The target was a bacterial cupin, possibly a single domain of the protein, with the sequence: MRATKKSGTAAEEEWPDRLDALVAAPKHHRRLFENDRVRVLDTRIAPGDTVPVHTHRWPAVHQIVSWSDFVRRDAASRVTADTRGRPAPASLPAVMGGEPLPPHPLENVGAAGLHVISLEQKNPAGW

The starting binder, a nanobody numbered sequentially along its chain, was: QVQLQESGGGLVQPGGSLRLSCAASGTDFENSSTGWYRQAPGKERELVASIEPFGDTRYAESVEGRFTISRDNVKNTLYLQMNSLKPEDTAMYYCRDRFSGSWGQGTQVTVSS

Backbone model:
């Protein structure tokens, strides 16, 4: 028995469109490209800035162009990630894959700009 | 070629503890969402715990507070510390690396008095 597909779970993948990164956090996210299979986002977060609650509904490959430490929280304000307790990427750009992100704010707690280019995959087959 | 090898399963009494390990070669766990899944007889495979590249963790409600996922990037090894084990935790436990899409062969955990 293989794992249940994410797209078949409406409650987990049916966040409101108003919370999409481009709608809820337009000061921090810019669309670079989009078609029916992929969307490419340019995310920029200044030192000390907090991105308001938003979602990323698709899994993505992230290219980190500029690093700064960040804190991600869930909708109840519990910390889900705090990069200050981990080594920064050894070299940039750093490339990694990530799952869809439920509603979350994200705070740049470092001294530099956080700049990420993300390729979101709208219809992944077993990502 | 990606290879995932689970270990650490066994027979344990209720309330006991086990630590599962998953050693990887051919892929880097630090750059992917990785996790532990389990399958009990007659049931579908379910997510137990996962960890994202930047450390976000997720747990099934049934194990939250009892299980802890962690990753050692130097050893390229994923761990699951299982405390306060219950008979309901009896299952084959699998490691998965979502970057490669690979699964391990599994390690059996049996909780019985």
């Amino acid at each position: 028995m293989r794992a249940t597909k994410k797209s078949g779970t409406a409650a987990e993948e049916e966040w409101p469109d108003r919370l999409d990164a481009l709608v809820a956090a337009p000061k921090h996210h810019r669309r670079l490209f989009e078609n029916d299979r992929v969307r490419v986002l340019d995310t920029r977060i200044a030192p000390g800035d907090t991105v308001p609650v938003h979602t990323h509904r698709w899994p993505a490959v992230h290219q980190i162009v500029s690093w700064s430490d960040f804190v991600r929280r869930d909708a109840a304000s519990r910390v889900t990630a705090d990069t200050r307790g981990r080594p920064a990427p050894a070299s940039l750009p750093a490339v990694m894959g990530g799952e869809p992100l439920p509603p979350h704010p994200l705070e740049n707690v470092g001294a530099a700009g956080l700049h990420v280019i993300s390729l979101e995959q709208k219809n992944p087959a077993g990502w | 070629q990606v290879q995932l090898q689970e270990s650490g399963g066994g027979l344990v009494q209720p309330g006991g503890s086990l630590r599962l390990s998953c050693a990887a070669s051919g892929t880097d766990f630090e750059n992917s969402s990785t996790g532990w899944y389990r399958q009990a007889p007659g049931k579908e495979r379910e997510l137990v715990a996962s960890i994202e590249p930047f450390g976000d963790t997720r747990y099934a409600e049934s194990v939250e507070g009892r299980f802890t996922i962690s990753r050692d990037n130097v050893k390229n090894t994923l761990y699951l510390q299982m405390n306060s084990l219950k008979p309901e935790d009896t299952a084959m436990y699998y490691c998965r690396d979502r970057f490669s899409g690979s699964w391990g062969q599994g390690t059996q955990v049996t909780v019985s008095s």

All structures and effects on binding were computed with a model, and none was measured.

The first design combined Thr57 to Ser and Arg58 to Glu in the binder's CDR2. Thr57 had grazed target Thr80, and Arg58 had hydrogen-bonded to the backbone of target Pro100. The pair was expected to weaken the complex, so the starting binder remained the template. No reliable pose emerged. Glutamate cannot replace arginine as a hydrogen-bond donor, a plausible cost, although the two substitutions were not separated.

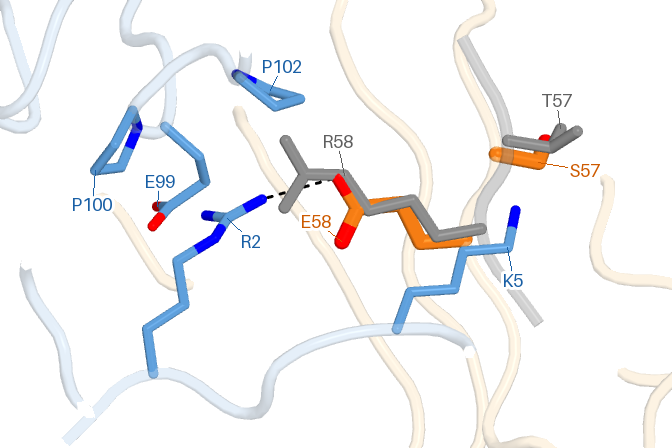
Binder Thr57 to Ser and Arg58 to Glu near target Glu99, Pro100 and Pro102, with old side chains in gray, new ones in orange and target residues in blue. Throughout, dashed lines are the polar contacts of just the one model drawn; the text goes by what most predictions agree on, which may be fewer bonds.

Next, Arg98 in CDR3 was changed to Gly. The arginine had lain against target Glu99 and Trp127, forming a salt bridge with the glutamate. This seemed to hurt predicted binding, and the binder could not be placed with confidence. Losing the whole side chain may have removed useful contact and loosened the loop.

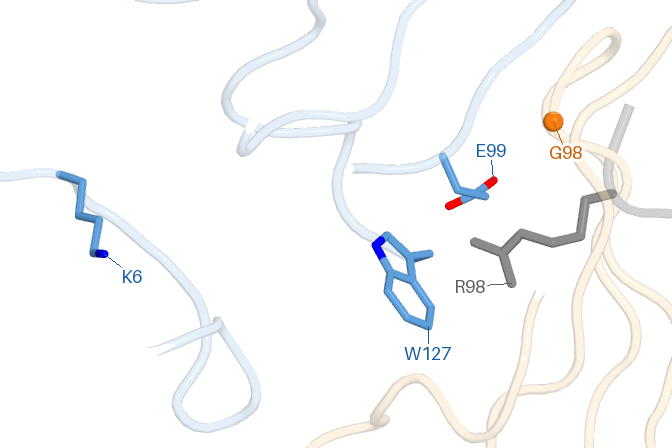
Binder Arg98 to Gly, with target Lys6, Glu99 and Trp127.

The same arginine, with its contacts to target Glu99 and Trp127, was then changed to Ala. Binding was expected to stay level with the template, which was kept. In a shifted pose, Ala98 touched target Gly98 and Glu99. Binder Glu52 lost its hydrogen bond to the backbone of target Glu99, while binder Arg96 gained a salt bridge to that residue, perhaps compensating for the missing arginine.

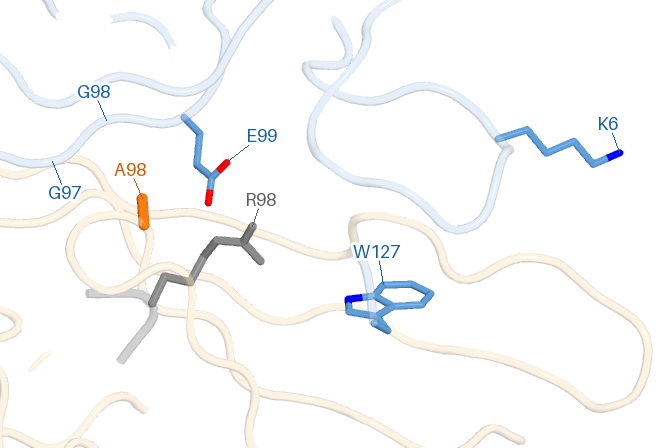
Binder Arg98 to Ala, with target Gly97, Gly98, Glu99 and Trp127.

Arg98 to Lys retained a positive charge at this contact with target Glu99 and Trp127. The model expected improved binding, and the design became the template. The pose shifted, and Lys98 rested against target Glu99 but no longer against Trp127. A slimmer cation may have fitted better beside the glutamate, though the contacts alone did not explain the gain.

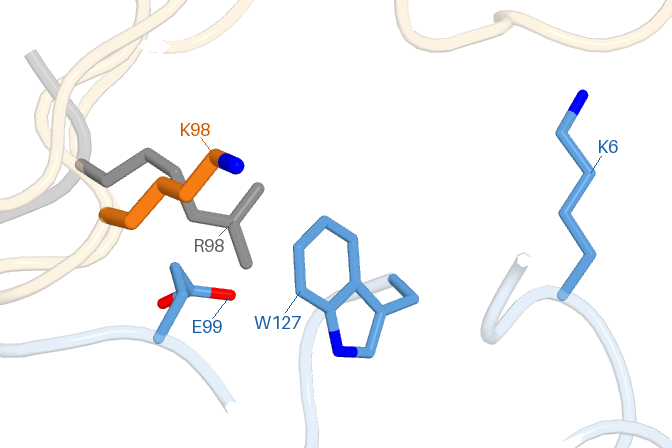
Binder Arg98 to Lys, with target Lys6, Glu99 and Trp127.

Tyr59 to Phe in CDR2 was paired with Arg96 to Tyr in CDR3. Tyr59 had made no consistent contact, whereas Arg96 had leaned on target Trp127. The result was likely a poorer binder than the template, with no dependable pose. Removing a positive charge from near target Glu99 may have mattered, but neither substitution was tested alone.

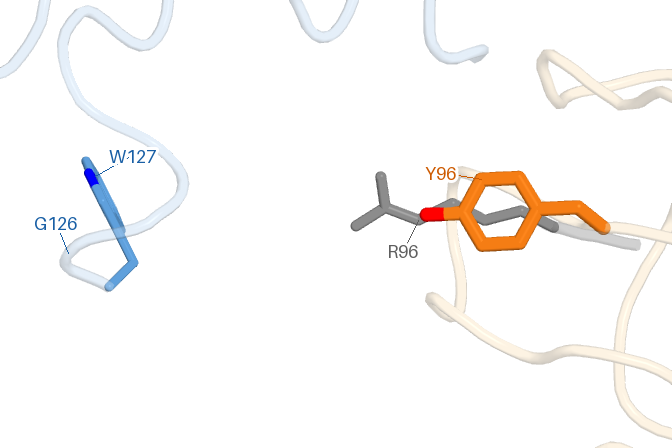
Binder Arg96 to Tyr, with target Gly126 and Trp127.

Ser33 to Thr added a methyl group to a CDR1 residue that had sat against target Glu99. This substitution was expected to weaken the complex. The model found no convincing pose, leaving the cause unclear.

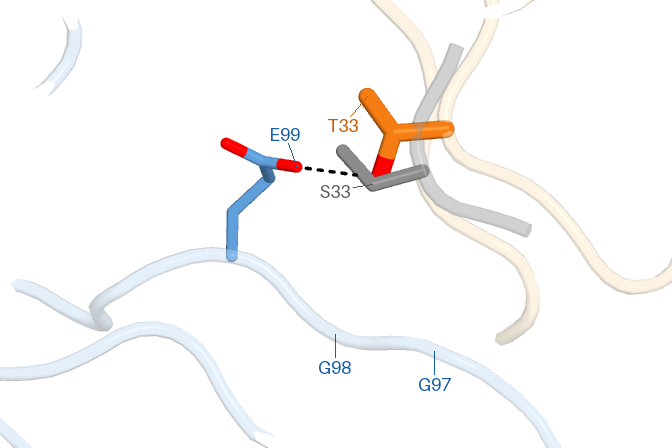
Binder Ser33 to Thr, with target Gly97, Gly98 and Glu99.

Another design joined Glu52 to His with Arg58 to Glu, both in CDR2. Glu52 had contacted target Glu99 and hydrogen-bonded to its backbone, while Arg58 had bonded to the backbone of target Pro100 and touched Pro102. Predicted binding appeared to suffer badly, and the pose was uncertain. Two links to one target loop had been altered together. Both designs containing Glu58 had fared poorly, suggesting a role for the arginine without isolating it.

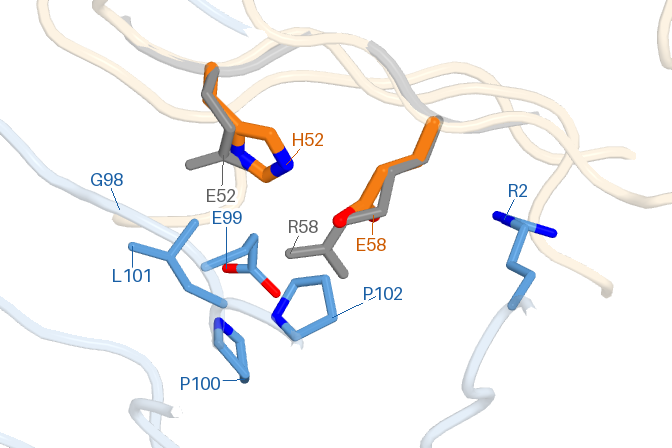
Binder Glu52 to His and Arg58 to Glu, laid onto the template's pose, with target Glu99, Pro100, Leu101 and Pro102.

Tyr59, the CDR2 residue with no consistent target contact, was then changed to Arg. Binding was expected to increase relative to the template, and the substitution was carried forward with Lys98. Arg59 made no lasting contact either, so any benefit was presumably indirect, perhaps through overall charge or loop conformation.

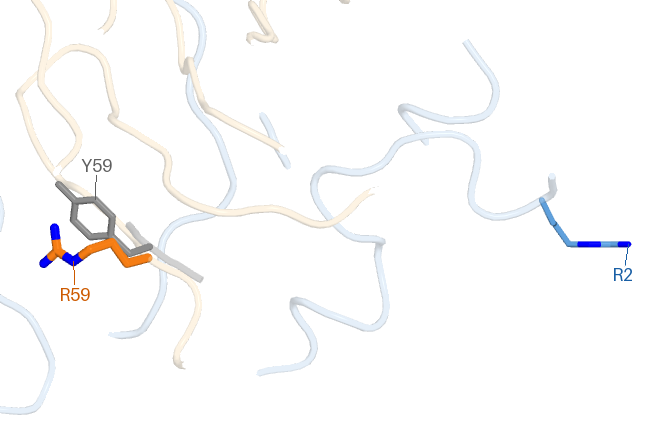
Binder Tyr59 to Arg, with target Arg2.

Ser33 to Gly in CDR1 was combined with Pro53 to Glu in CDR2. In this template, Ser33 had touched target Glu99 and hydrogen-bonded to its backbone. Pro53 had packed against target Met96, with its backbone bonded to target Arg86. The model expected greatly diminished binding and gave no trustworthy pose. Either the lost serine side chain or a charge replacing a rigid ring beside the methionine could have been responsible.

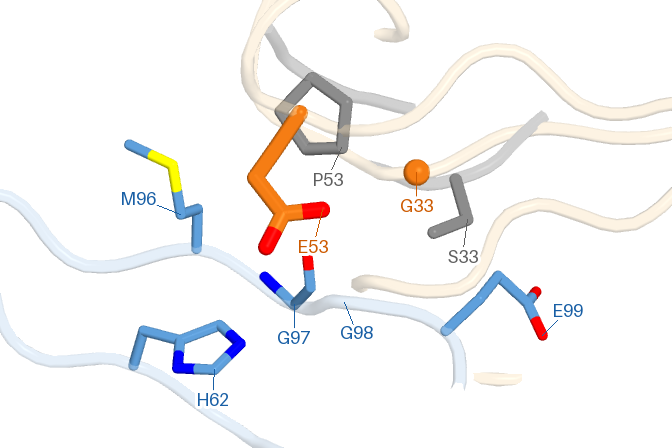
Binder Ser33 to Gly and Pro53 to Glu, with target Met96, Gly97, Gly98 and Glu99.

Phe54 in CDR2 was changed to Glu. Its ring had nestled among target Ile64, Trp67, Phe70, Thr83 and Met96, and its backbone had hydrogen-bonded to target Arg86. This was likely a far poorer binder than the template, and it had no well-defined pose. The largely hydrophobic pocket probably needed the ring's packing and offered little to offset the cost of burying a carboxylate.

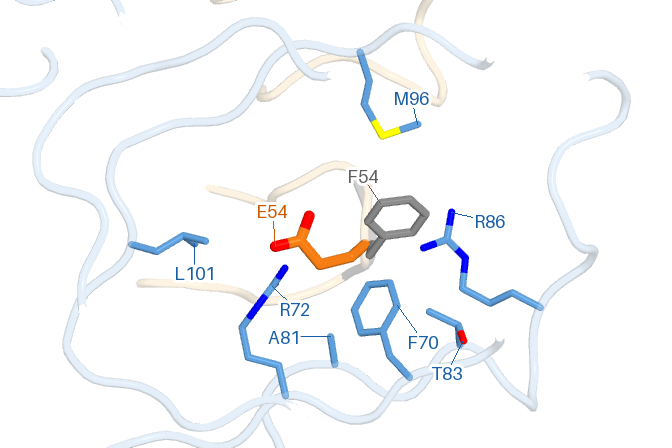
Binder Phe54 to Glu, laid onto the template's pose, with target Phe70, Thr83, Arg86 and Met96.

Lys98 to Arg restored the original CDR3 residue, at a point where the lysine lay against target Glu99 and formed a salt bridge with it. The reversion was expected to weaken the complex. No secure pose was obtained. Lysine had now been preferred in two backgrounds, and alanine had matched arginine, so side-chain fit apparently mattered as well as charge.

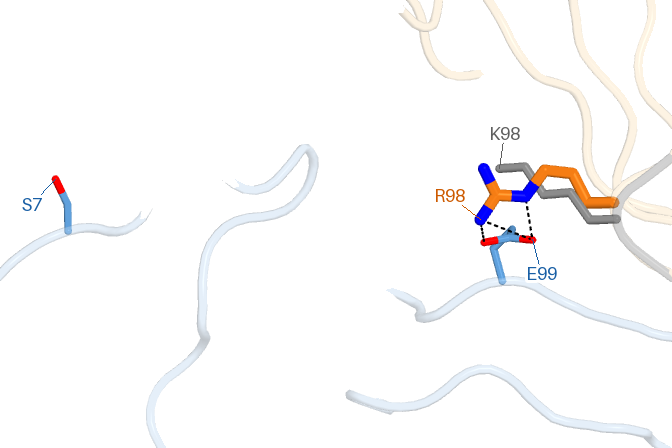
Binder Lys98 to Arg, with target Ser7 and Glu99.

Asp56 to Tyr in CDR2 came together with Phe99 to Arg in CDR3. Asp56 had formed a salt bridge with target Arg72 and both side-chain and backbone hydrogen bonds with target Thr80, whereas Phe99 had only brushed target Gly97. The pair seemed to hurt predicted binding severely, leaving the pose unresolved. A bulky, neutral tyrosine could not reproduce the aspartate's charge pairing, making it the likelier cause, although Arg99 may have contributed.

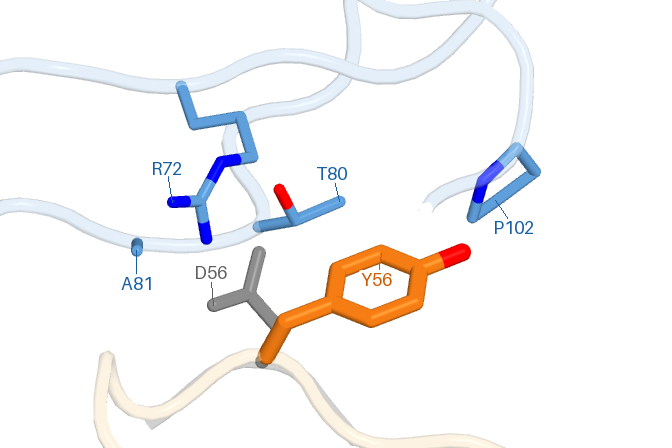
Binder Asp56 to Tyr, laid onto the template's pose, with target Arg72, Thr80, Ala81 and Pro102.

Gly55 to Gln introduced a side chain between binder Phe54 and Asp56, where the glycine had made glancing contact with target Thr80 and Arg86. Binding was expected to fall far below that of the template. The model did not settle on a pose. Glycine may have allowed a tight turn that positioned both neighbors, or there may simply have been no room for glutamine.

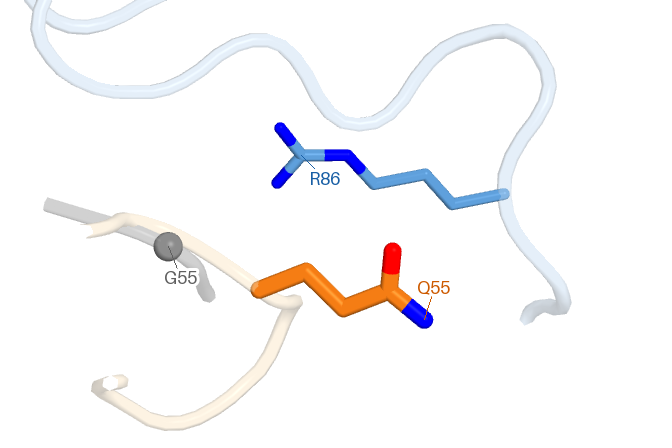
Binder Gly55 to Gln, with target Arg86.

Ser33 to Val in CDR1 was paired with Glu52 to Met in CDR2. Both original residues had touched target Glu99 and hydrogen-bonded to its backbone. The model expected improved binding, and both substitutions entered the template. In a shifted pose, Val33 lay along target Gly97, Gly98 and Glu99, and Met52 against target Gly98, Glu99 and Leu101. Binder Phe99 gained contact with target Met96, while binder Phe54 lost its backbone bond to target Arg86. Broader nonpolar packing and removal of an acid from beside target Glu99 may have outweighed the lost hydrogen bonds. Neither substitution could be credited alone, particularly since threonine, similar in shape to valine, had been unfavorable at position 33.

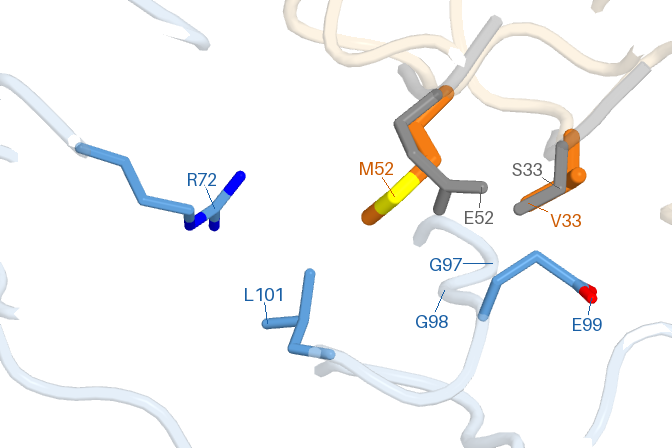
Binder Ser33 to Val and Glu52 to Met, with target Gly97, Gly98, Glu99 and Leu101.

Phe99 in CDR3, now resting on target Val95 and Met96, was changed to Ser. This was likely a better binder than the template and replaced it. Ser99 merely skimmed target Gly97, so added contact did not account for the gain. A small residue may have let the rest of the interface settle more comfortably.

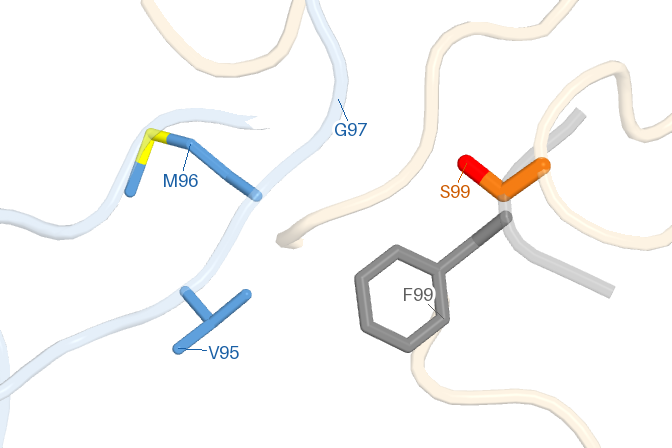
Binder Phe99 to Ser, with target Val95, Met96 and Gly97.

Arg58 to Leu altered the CDR2 residue that hydrogen-bonded to the backbone of target Pro100. It was expected to weaken the complex greatly and was not retained. The pose shifted, with Leu58 against target Glu99 and the bond to Pro100 gone. This single substitution agreed with both Glu58 designs, suggesting that the position needed a long, positively charged hydrogen-bond donor.

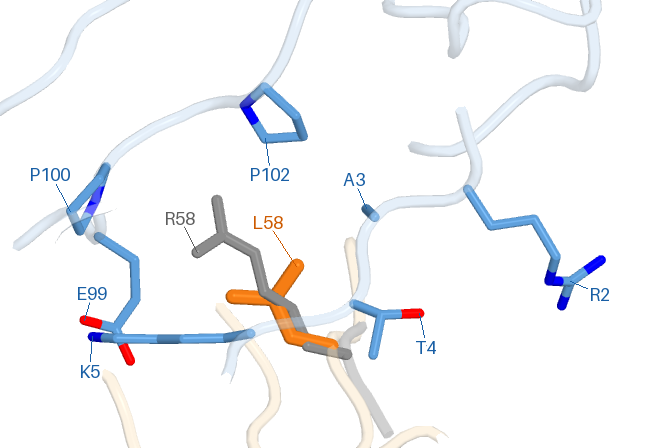
Binder Arg58 to Leu, with target Glu99, Pro100 and Pro102.

The best design overall carried Ser33 to Val, Glu52 to Met, Tyr59 to Arg, Arg98 to Lys and Phe99 to Ser. It was predicted to bind far better than the starting nanobody, although its interface was modelled with only moderate confidence. Its sequence was: QVQLQESGGGLVQPGGSLRLSCAASGTDFENSVTGWYRQAPGKERELVASIMPFGDTRRAESVEGRFTISRDNVKNTLYLQMNSLKPEDTAMYYCRDKSSGSWGQGTQVTVSS

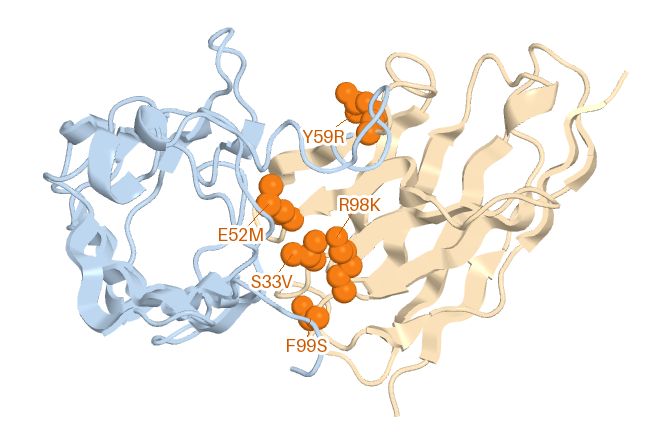
The whole final complex, with the target in pale blue, the binder in pale orange and side chains differing from the start as orange spheres.

The predictions favored an interface built around CDR2. Binder Phe54 supplied a hydrophobic ring for the pocket of target Ile64, Trp67, Phe70, Thr83 and Met96, and its backbone bond to target Arg86 was present again in the best design. Beside it, the binder retained Pro53 against target Met96, a glycine at position 55, and a short acid at 56 for target Arg72 and Thr80. Binder Asn31, never varied, touched target Met96 and made a backbone hydrogen bond with Gly97.

Along target Gly97 to Leu101, the model preferred nonpolar Val33 and Met52 as a pair, Arg58 to reach the backbone of target Pro100, and Lys98 to pair with target Glu99. It also favored a small serine at binder position 99 and arginine at 59, for reasons the contacts did not reveal. The predictions argued most strongly against an acid at binder position 54, glutamine at 55 and leucine at 58, and also against threonine alone at 33 or glycine at 98. Replacing binder Pro53, Asp56 or Arg96 looked risky, but that evidence came only from paired substitutions.